Engineer: The target is a colicin immunity domain-containing protein from Pseudomonas: MSEVVLSYVALIESYLCGKYTLNKFVEMFFCQFKNESRVLPEDVYLVLDELFGNLDAFTENEDLLRDDSDYYLSAKQVDHCIRRAFESLEKYIVC

The starting nanobody, numbered sequentially along its chain, is: QVQLQESGGGLVQPGGSLRLSCAASGTDVDENGMGWYRQAPGKERELVASIKGYRLTNYAESVEGRFTISRDNVKNTLYLQMNSLKPEDTAMYYCRDRKDGSWGQGTQVTVSS

The predicted pose of the binder on its target:
């Protein structure tokens, strides 16, 4: 079991259980992933990188969401992205 | 403050190639999502290519296989390599930083014989 995968799963769980707001989760995820120096399996990296890109596209600005929906994501859309990433990472958790 | 400066546009024959550059300051091109948009006369601005995350890219169907987005974090510059250009690619091309949604002034690309 990779410690690094468990750390990302634990971070996502903090959001899913309500310990972190969406904005706090985004802040914590960016901090961890942008500074990540540990070796990640390629499939895990791609899941996290997709999540990173989707969280980076998150905005609360309704004008941007309306005017550039192909580029920006709402809070509801990024919630789905987080849940999808969690499901993908769970497959790497081995007892 | 994010500042973006596009360059590399010009007049080119159909089938030709151009490489657009977007020099950025106030943001790191390798840490924030970035994209290229274009606007033809009488049309709405459309997303052409974007970098999502560190390694994932996305392209409009009309340019897939012909255009390549890339970046150089040493020069803090975003690129758009445009190959096999067609008259319908004629437009003003803009880069955009996702951080605050800022636009540059754009660079004109004209594909005409």
């Amino acid at each position: 079991m990779s410690e690094v995968v468990l750390s990302y799963v634990a971070l996502i769980e903090s959001y899913l259980c309500g310990k972190y707001t969406l904005n706090k989760f985004v802040e914590m995820f960016f901090c961890q992933f942008k500074n990540e120096s540990r070796v990640l399996p390629e499939d895990v990296y791609l899941v996290l990188d997709e999540l990173f890109g989707n969280l980076d596209a998150f905005t609360e600005n309704e004008d941007l969401l309306r005017d550039d929906s192909d580029y920006y994501l709402s809070a509801k859309q990024v919630d789905h992205c987080i849940r999808r990433a969690f499901e993908s990472l769970e497959k790497y958790i081995v007892c | 403050q994010v500042q973006l400066q596009e360059s590399g546009g010009g007049l080119v024959q159909p089938g030709g190639s151009l490489r657009l550059s977007c020099a950025a300051s106030g943001t790191d091109v390798d840490e924030n999502g970035m994209g290229w948009y274009r606007q033809a006369p009488g049309k709405e601005r459309e997303l052409v290519a974007s970098i999502k995350g560190y390694r994932l890219t996305n392209y409009a169907e009309s340019v897939e296989g012909r255009f390549t987005i890339s970046r150089d974090n040493v020069k803090n510059t975003l690129y758009l390599q445009m190959n096999s250009l067609k008259p319908e690619d004629t437009a003003m091309y803009y880069c955009r930083d996702r951080k605050d949604g800022s636009w540059g002034q754009g660079t004109q690309v004209t594909v005409s014989s």

Analyst: All structures here are computer models, and the binding effects are predicted from their interfaces rather than measured.

Engineer: The first variant makes N32Q in the binder's CDR1 and G53P in CDR2. The starting design has no reliable placement, so neither old residue has known partners. Does this bring stronger binding?

Analyst: No, predicted binding weakens. Proline restricts a backbone that glycine leaves flexible, but the placement is still uncertain and offers no explanation.

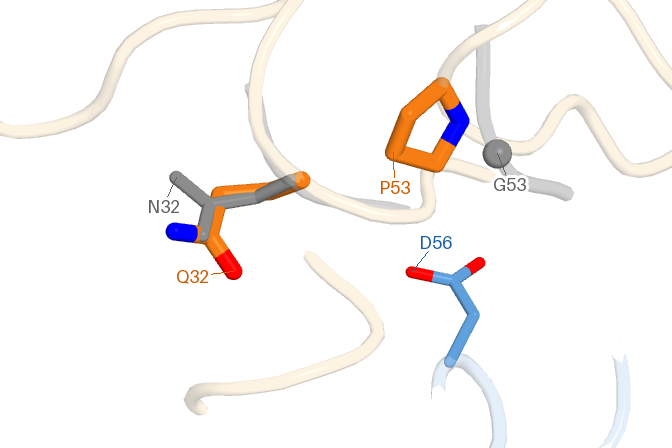
Binder replacements G53P and N32Q near target D56, with old side chains in gray, new ones in orange and target residues in blue. These views use one predicted model apiece and draw its polar contacts as dashes; some don't hold up in repeat predictions, and the text doesn't count them.

Engineer: What's the verdict on K52Y, Y54R and L56I in CDR2 with R98S in CDR3, again with no known contacts?

Analyst: Unfavorable: weaker predicted binding. No dependable pose emerges, and the replacements can't be judged separately.

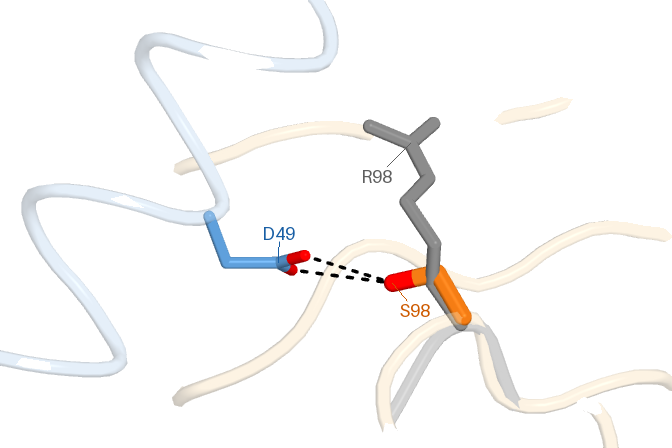
Binder R98S, with target D49.

Engineer: Do R96N and R98V, at CDR3 positions with no established partners, reduce affinity?

Analyst: Yes, they are predicted to. The loop gives up positive charge, though without a settled pose I can't tie that to any interaction.

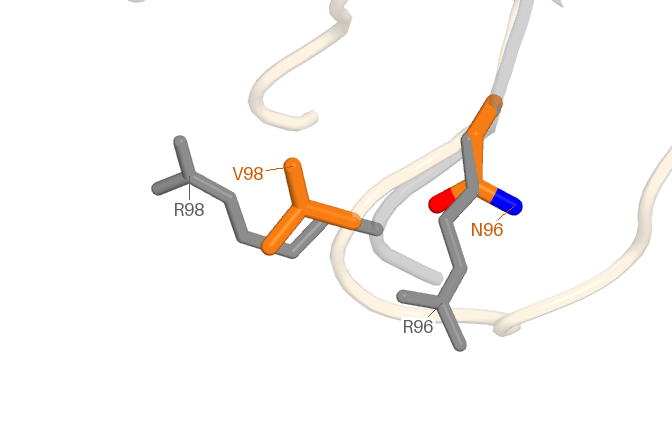
Binder R98V and R96N, with no target residue close enough to draw.

Engineer: Do E31Y and G33R in CDR1, whose original partners are also unknown, strengthen binding?

Analyst: No, modelled binding weakens. Both add bulk, but the complex remains too uncertain to show whether that matters.

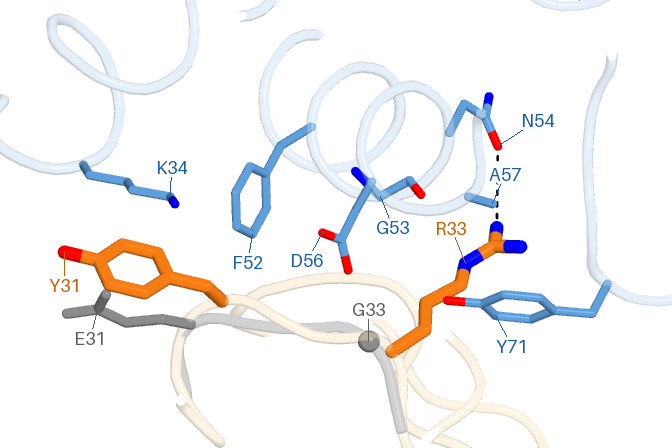
Binder G33R and E31Y, with target residues including K34, D56 and Y71.

Engineer: What's the verdict on G101L, at a CDR3 glycine with no assigned contact?

Analyst: Unfavorable: binding is expected to weaken. The binder still has no clear place on the target, and the starting sequence remains the working design.

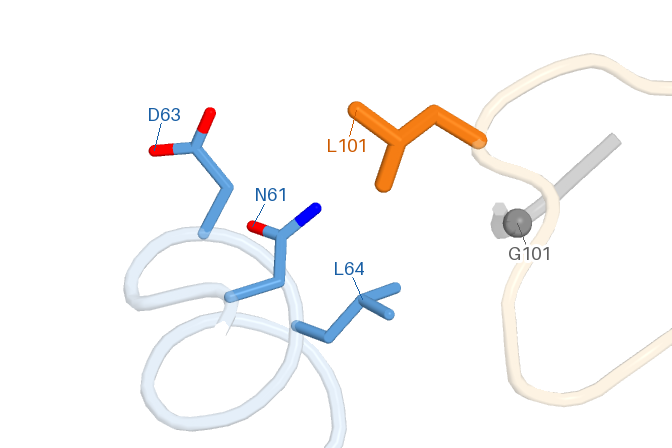
Binder G101L, with target N61, D63 and L64.

Engineer: Does N32H, at the unplaced CDR1 asparagine, reduce affinity?

Analyst: No, it raises predicted affinity and becomes the working design. A credible pose appears, with binder H32 lying against target D56 and hydrogen bonding to it. Histidine offers a flat ring and a hydrogen bond donor, which plausibly suit that carboxylate.

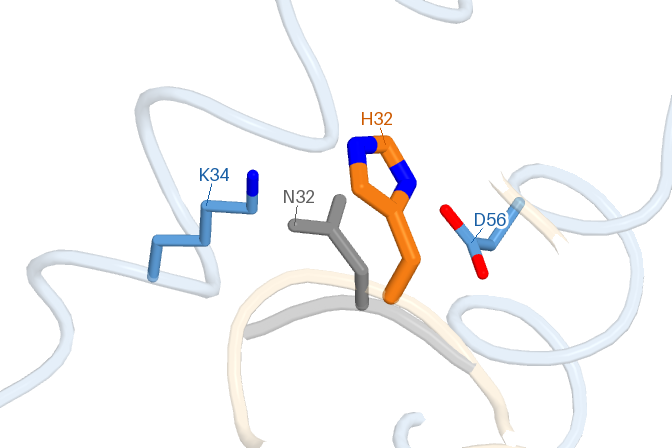
Binder N32H, with target K34 and D56.

Engineer: Binder R96 now forms a salt bridge with target D68, and meets target Y71 through packing and a backbone hydrogen bond. Does R96G bring stronger binding?

Analyst: No, predicted binding weakens sharply and the pose becomes unreliable. Glycine supplies neither charge nor packing surface, so the arginine probably helps anchor this design.

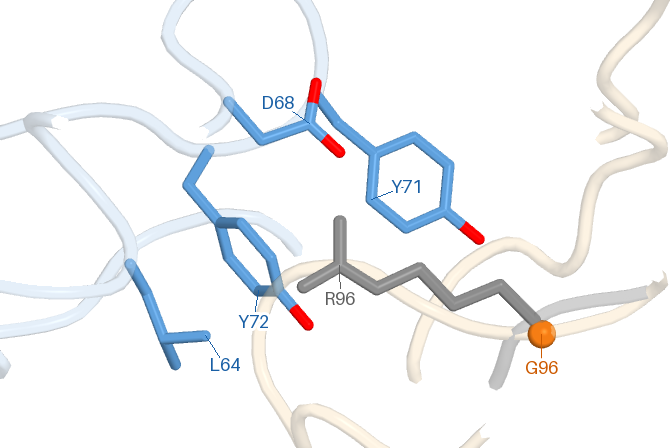
Binder R96G, with target L64, D68, Y71 and Y72.

Engineer: Binder N58 in CDR2 has no consistent partner, and G101 makes a backbone hydrogen bond to target Y72. What's the verdict on N58K with G101L?

Analyst: Favorable: much stronger predicted binding, and both are carried forward. Binder L101 rests on target L64, a natural hydrophobic pairing, while K58 finds no lasting partner. Binder E31 gains a salt bridge to target K34, and K52 settles against target G53. Binder H32 loses its bond to target D56, and G35 its backbone bond to target Y71.

Neither replacement can take sole credit. G101L alone hurt the starting design, so any benefit from it seems to need H32, K58 or both.

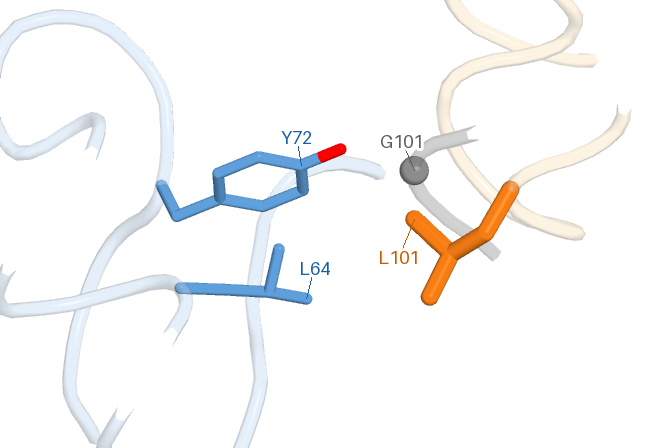
Binder G101L, with target L64 and Y72.

Engineer: Binder E31 lies against target K34 and pairs with its charge. Does E31Y reduce affinity?

Analyst: No, computed affinity stays about the same, and the working design keeps E31. The tyrosine contacts target F30, K34, F52 and D56. That broader packing may make up for the missing salt bridge.

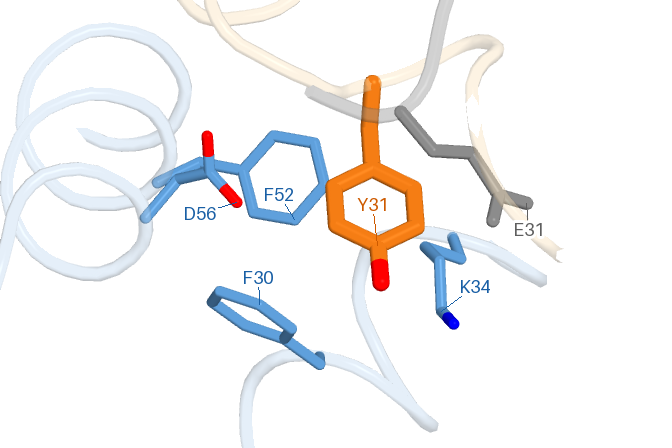
Binder E31Y, with target F30, K34, F52 and D56.

Engineer: Binder L56 in CDR2 sits against target E50, and L101 against target L64. Do L56W and L101F strengthen binding?

Analyst: No, predicted binding is far weaker. Both rings keep those partners, and W56 adds a backbone hydrogen bond to target D49. Yet binder K52 loses its hydrogen bond to target N54, and R98 its salt bridge to target D68. The extra bulk may shift the interface, though I can't say which ring is responsible.

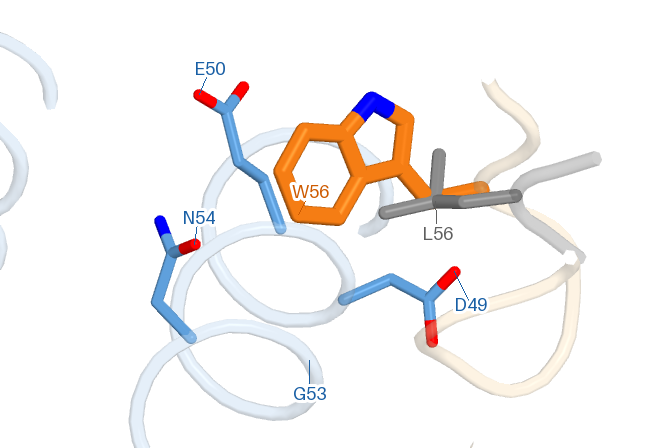
Binder L56W, with target D49, E50, G53 and N54.

Engineer: Binder K52 lies along target G53 and Y71 and hydrogen bonds to target N54. What's the verdict on K52L?

Analyst: Unfavorable: weaker modelled binding. Leucine only grazes target G53, and binder R98 loses its salt bridge, although H32 regains its bond to target D56. The site probably suits lysine's long reach and hydrogen bonding tip, both of which leucine lacks.

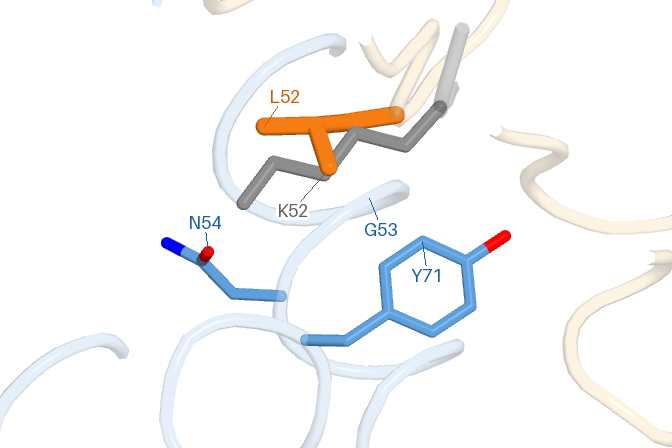
Binder K52L, with target G53, N54 and Y71.

Engineer: Binder H32 only brushes target D56, while G33 makes a backbone hydrogen bond to it. Do H32N and G33S reduce affinity?

Analyst: Yes, predicted affinity drops steeply and the placement becomes uncertain. That fits the earlier gain from histidine, but serine could also disturb a backbone shape that glycine allows.

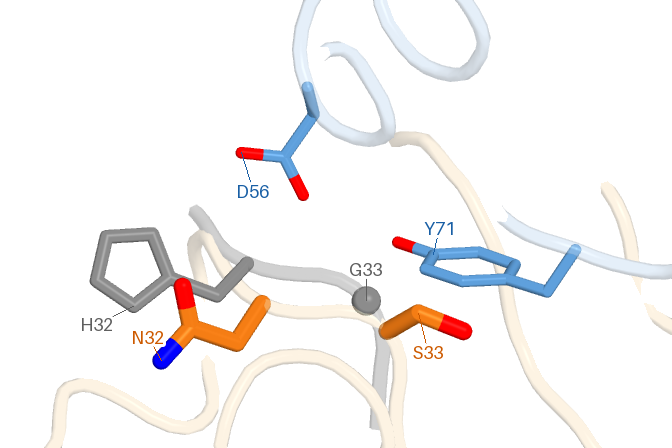
Binder G33S and H32N, with target D56 and Y71.

Engineer: Next come E31L, H32N, K52R and L56R. Binder E31 pairs with target K34, H32 skims target D56, K52 meets target G53, N54 and Y71, and L56 touches target E50. Is binding stronger?

Analyst: No, it is predicted to be much weaker, with no trustworthy pose. Losing H32 is a suspect, since it recurs from the previous variant, but any of these replacements could contribute.

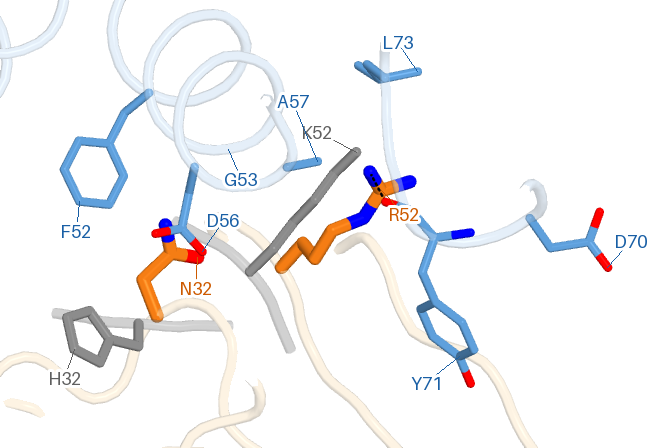
Binder K52R and H32N, with target residues including G53, D56 and Y71.

Engineer: Binder Y54 nestles against target F33 and F52, with a backbone hydrogen bond to target D49. Binder R98 pairs with target D68, leans on Y71 and makes a backbone bond to Y72. What's the verdict on Y54L with R98T?

Analyst: Strongly unfavorable in the prediction. The backbone bonds survive, but binder L54 leaves the phenylalanines for target Y45. Binder T98 hydrogen bonds to target Y71 but can't form the salt bridge. Either loss could matter.

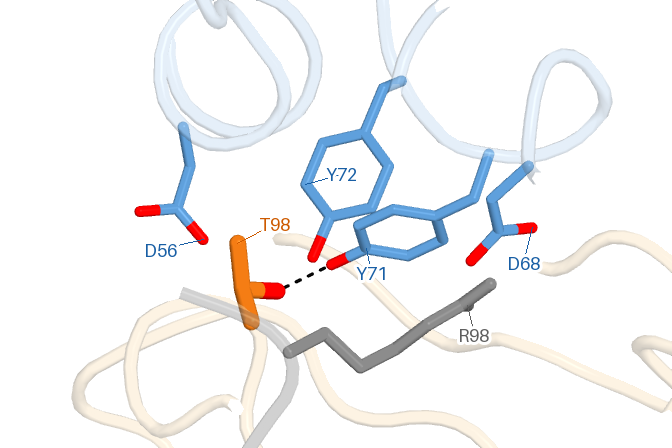
Binder R98T, with target D56, D68, Y71 and Y72.

Engineer: Does Y54L alone, replacing the ring that meets target F33 and F52, reduce affinity?

Analyst: Yes, computed affinity falls a long way. Leucine keeps both phenylalanine contacts and the backbone bond to target D49, so the contacts don't explain it. My inference is that a broad aromatic ring fits this patch better than a smaller, branched side chain.

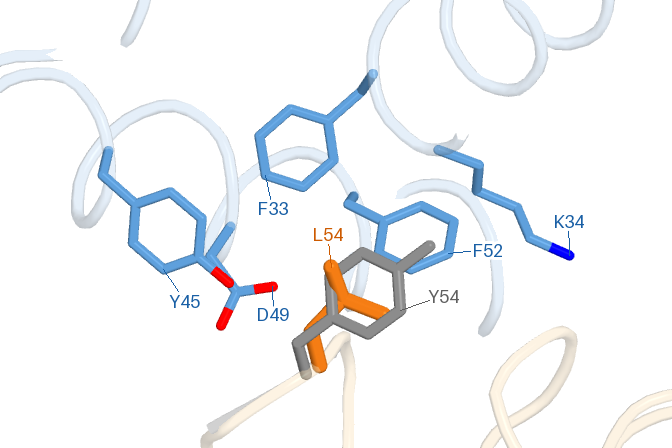
Binder Y54L, with target F33, K34, Y45, D49 and F52.

Engineer: Binder H32 has only its light touch on target D56. Does H32K bring stronger binding?

Analyst: No, predicted binding weakens greatly. Despite its positive charge, lysine also just skims the aspartate. Binder E31 lets go of target K34, and K52 loses its bond to target N54. With glutamine and asparagine also appearing in weaker designs, histidine's shape may matter more than charge or polarity alone.

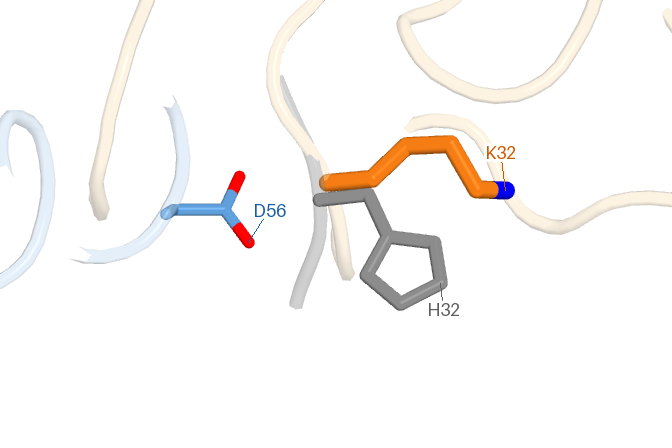
Binder H32K, with target D56.

Engineer: What's the verdict on E31L, L56T, T57L and D100R? Binder E31 pairs with target K34 and L56 touches target E50, while T57 in CDR2 and D100 in CDR3 have no regular partners.

Analyst: Favorable: stronger predicted binding, and all four enter the working design. Binder L31 just brushes target K34 and D56, T56 grazes target D49, and L57 and R100 make no persistent contact. Meanwhile binder H32 regains its packing and hydrogen bond with target D56, and K52 packs against target N54.

The gain may come from better seating of those neighbors, or from a more positive binder facing an acidic surface. No single replacement can be credited.

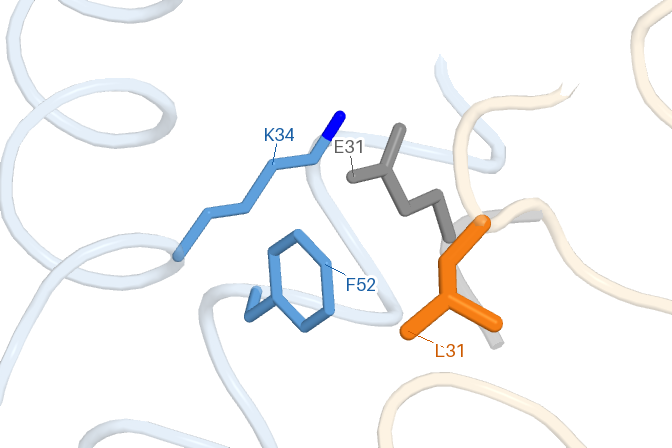
Binder E31L, with target K34 and F52.

Engineer: Binder Y54 meets target F33 and F52, and its CDR2 neighbor R55 lies across target Y45, L46 and D49. Both make backbone bonds to D49. Do Y54N and R55N reduce affinity?

Analyst: Yes, predicted affinity falls sharply, and the binder no longer has a dependable position. Short, polar asparagines probably can't cover the surface that the ring and the long arginine do.

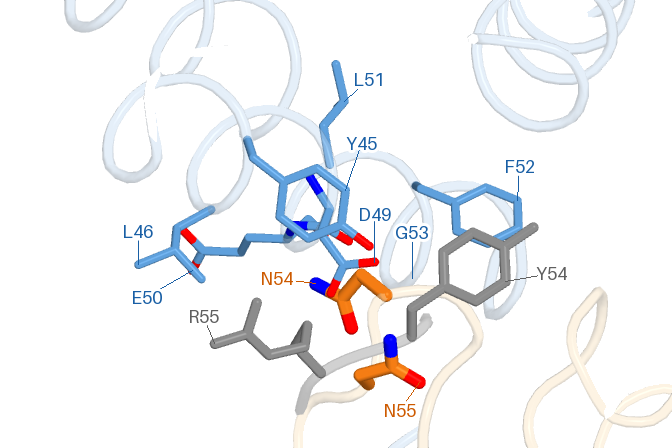
Binder Y54N and R55N, with target residues including Y45, L46, D49 and F52.

Engineer: Now take G53N, Y54K, R98K and K99R. Binder G53 skims target D49, F52 and G53, and Y54 meets target F33 and F52. Binder R98 holds target D68, Y71 and Y72, while K99 hydrogen bonds to the backbone of target D56 and F58. Is binding stronger?

Analyst: No, modelled binding is far weaker. Binder K98 and R99 preserve the old contacts, R99 adds packing on target F30 and D56, and N53 bonds to the backbone of target D49. However, binder K54 trades the phenylalanines for target Y45 and D49, and R55 loses its packing on Y45 and its backbone bond to D49. Losing the tyrosine is a plausible cause, though it isn't isolated here.

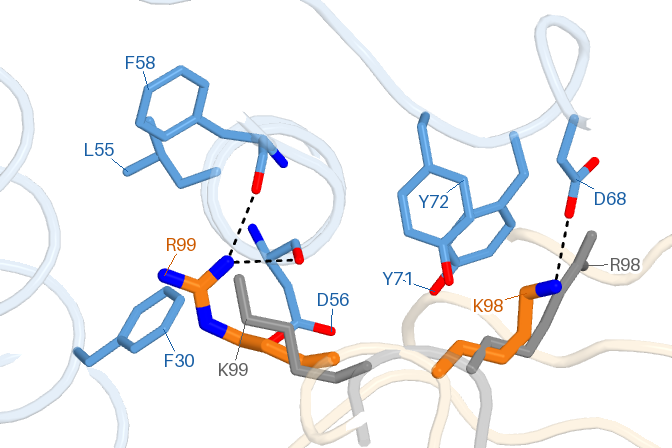
Binder K99R and R98K, with target residues including D56, F58, D68 and Y71.

Engineer: Which design comes out best overall?

Analyst: The one carrying E31L, N32H, L56T, T57L, N58K, D100R and G101L. It has a confidently modelled interface and far stronger predicted binding than the start: QVQLQESGGGLVQPGGSLRLSCAASGTDVDLHGMGWYRQAPGKERELVASIKGYRTLKYAESVEGRFTISRDNVKNTLYLQMNSLKPEDTAMYYCRDRKRLSWGQGTQVTVSS

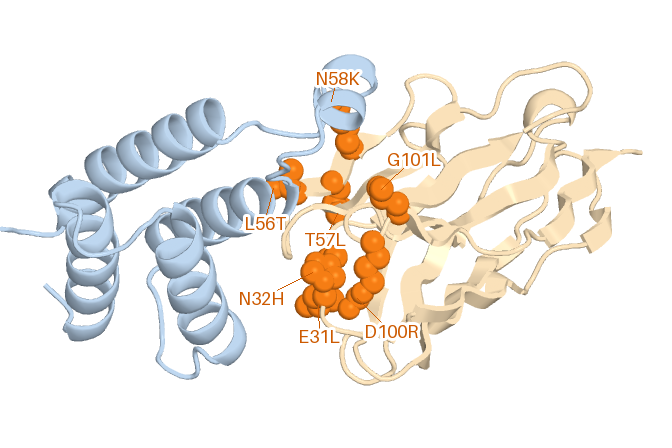
The final complex, with the target pale blue, the binder pale orange and side chains that differ from the start as orange spheres.

Engineer: What does this target want from a binder?

Analyst: The predictions favor aromatic packing alongside polar contacts to its aspartates. In CDR1, that means histidine at binder position 32 against target D56, with G33 bonding through its backbone and D30 pairing with target K34. In CDR2, they favor tyrosine at 54 against target F33 and F52, and lysine at 52 reaching target N54 and Y71. The long R55 covers target Y45, L46 and D49.

In CDR3, binder R98 pairs with target D68, K99 bonds to the backbone of target D56 and F58, and L101 meets target L64, though their separate contributions are less certain. Binder R96 also appears worth keeping, based on an earlier design.

Binder position 31 is more tolerant, accepting glutamate, tyrosine or, alongside other replacements, leucine. The predictions disfavor giving up H32 or Y54, putting leucine at 52 or glycine at 96, and placing bulky rings at 56 and 101 together.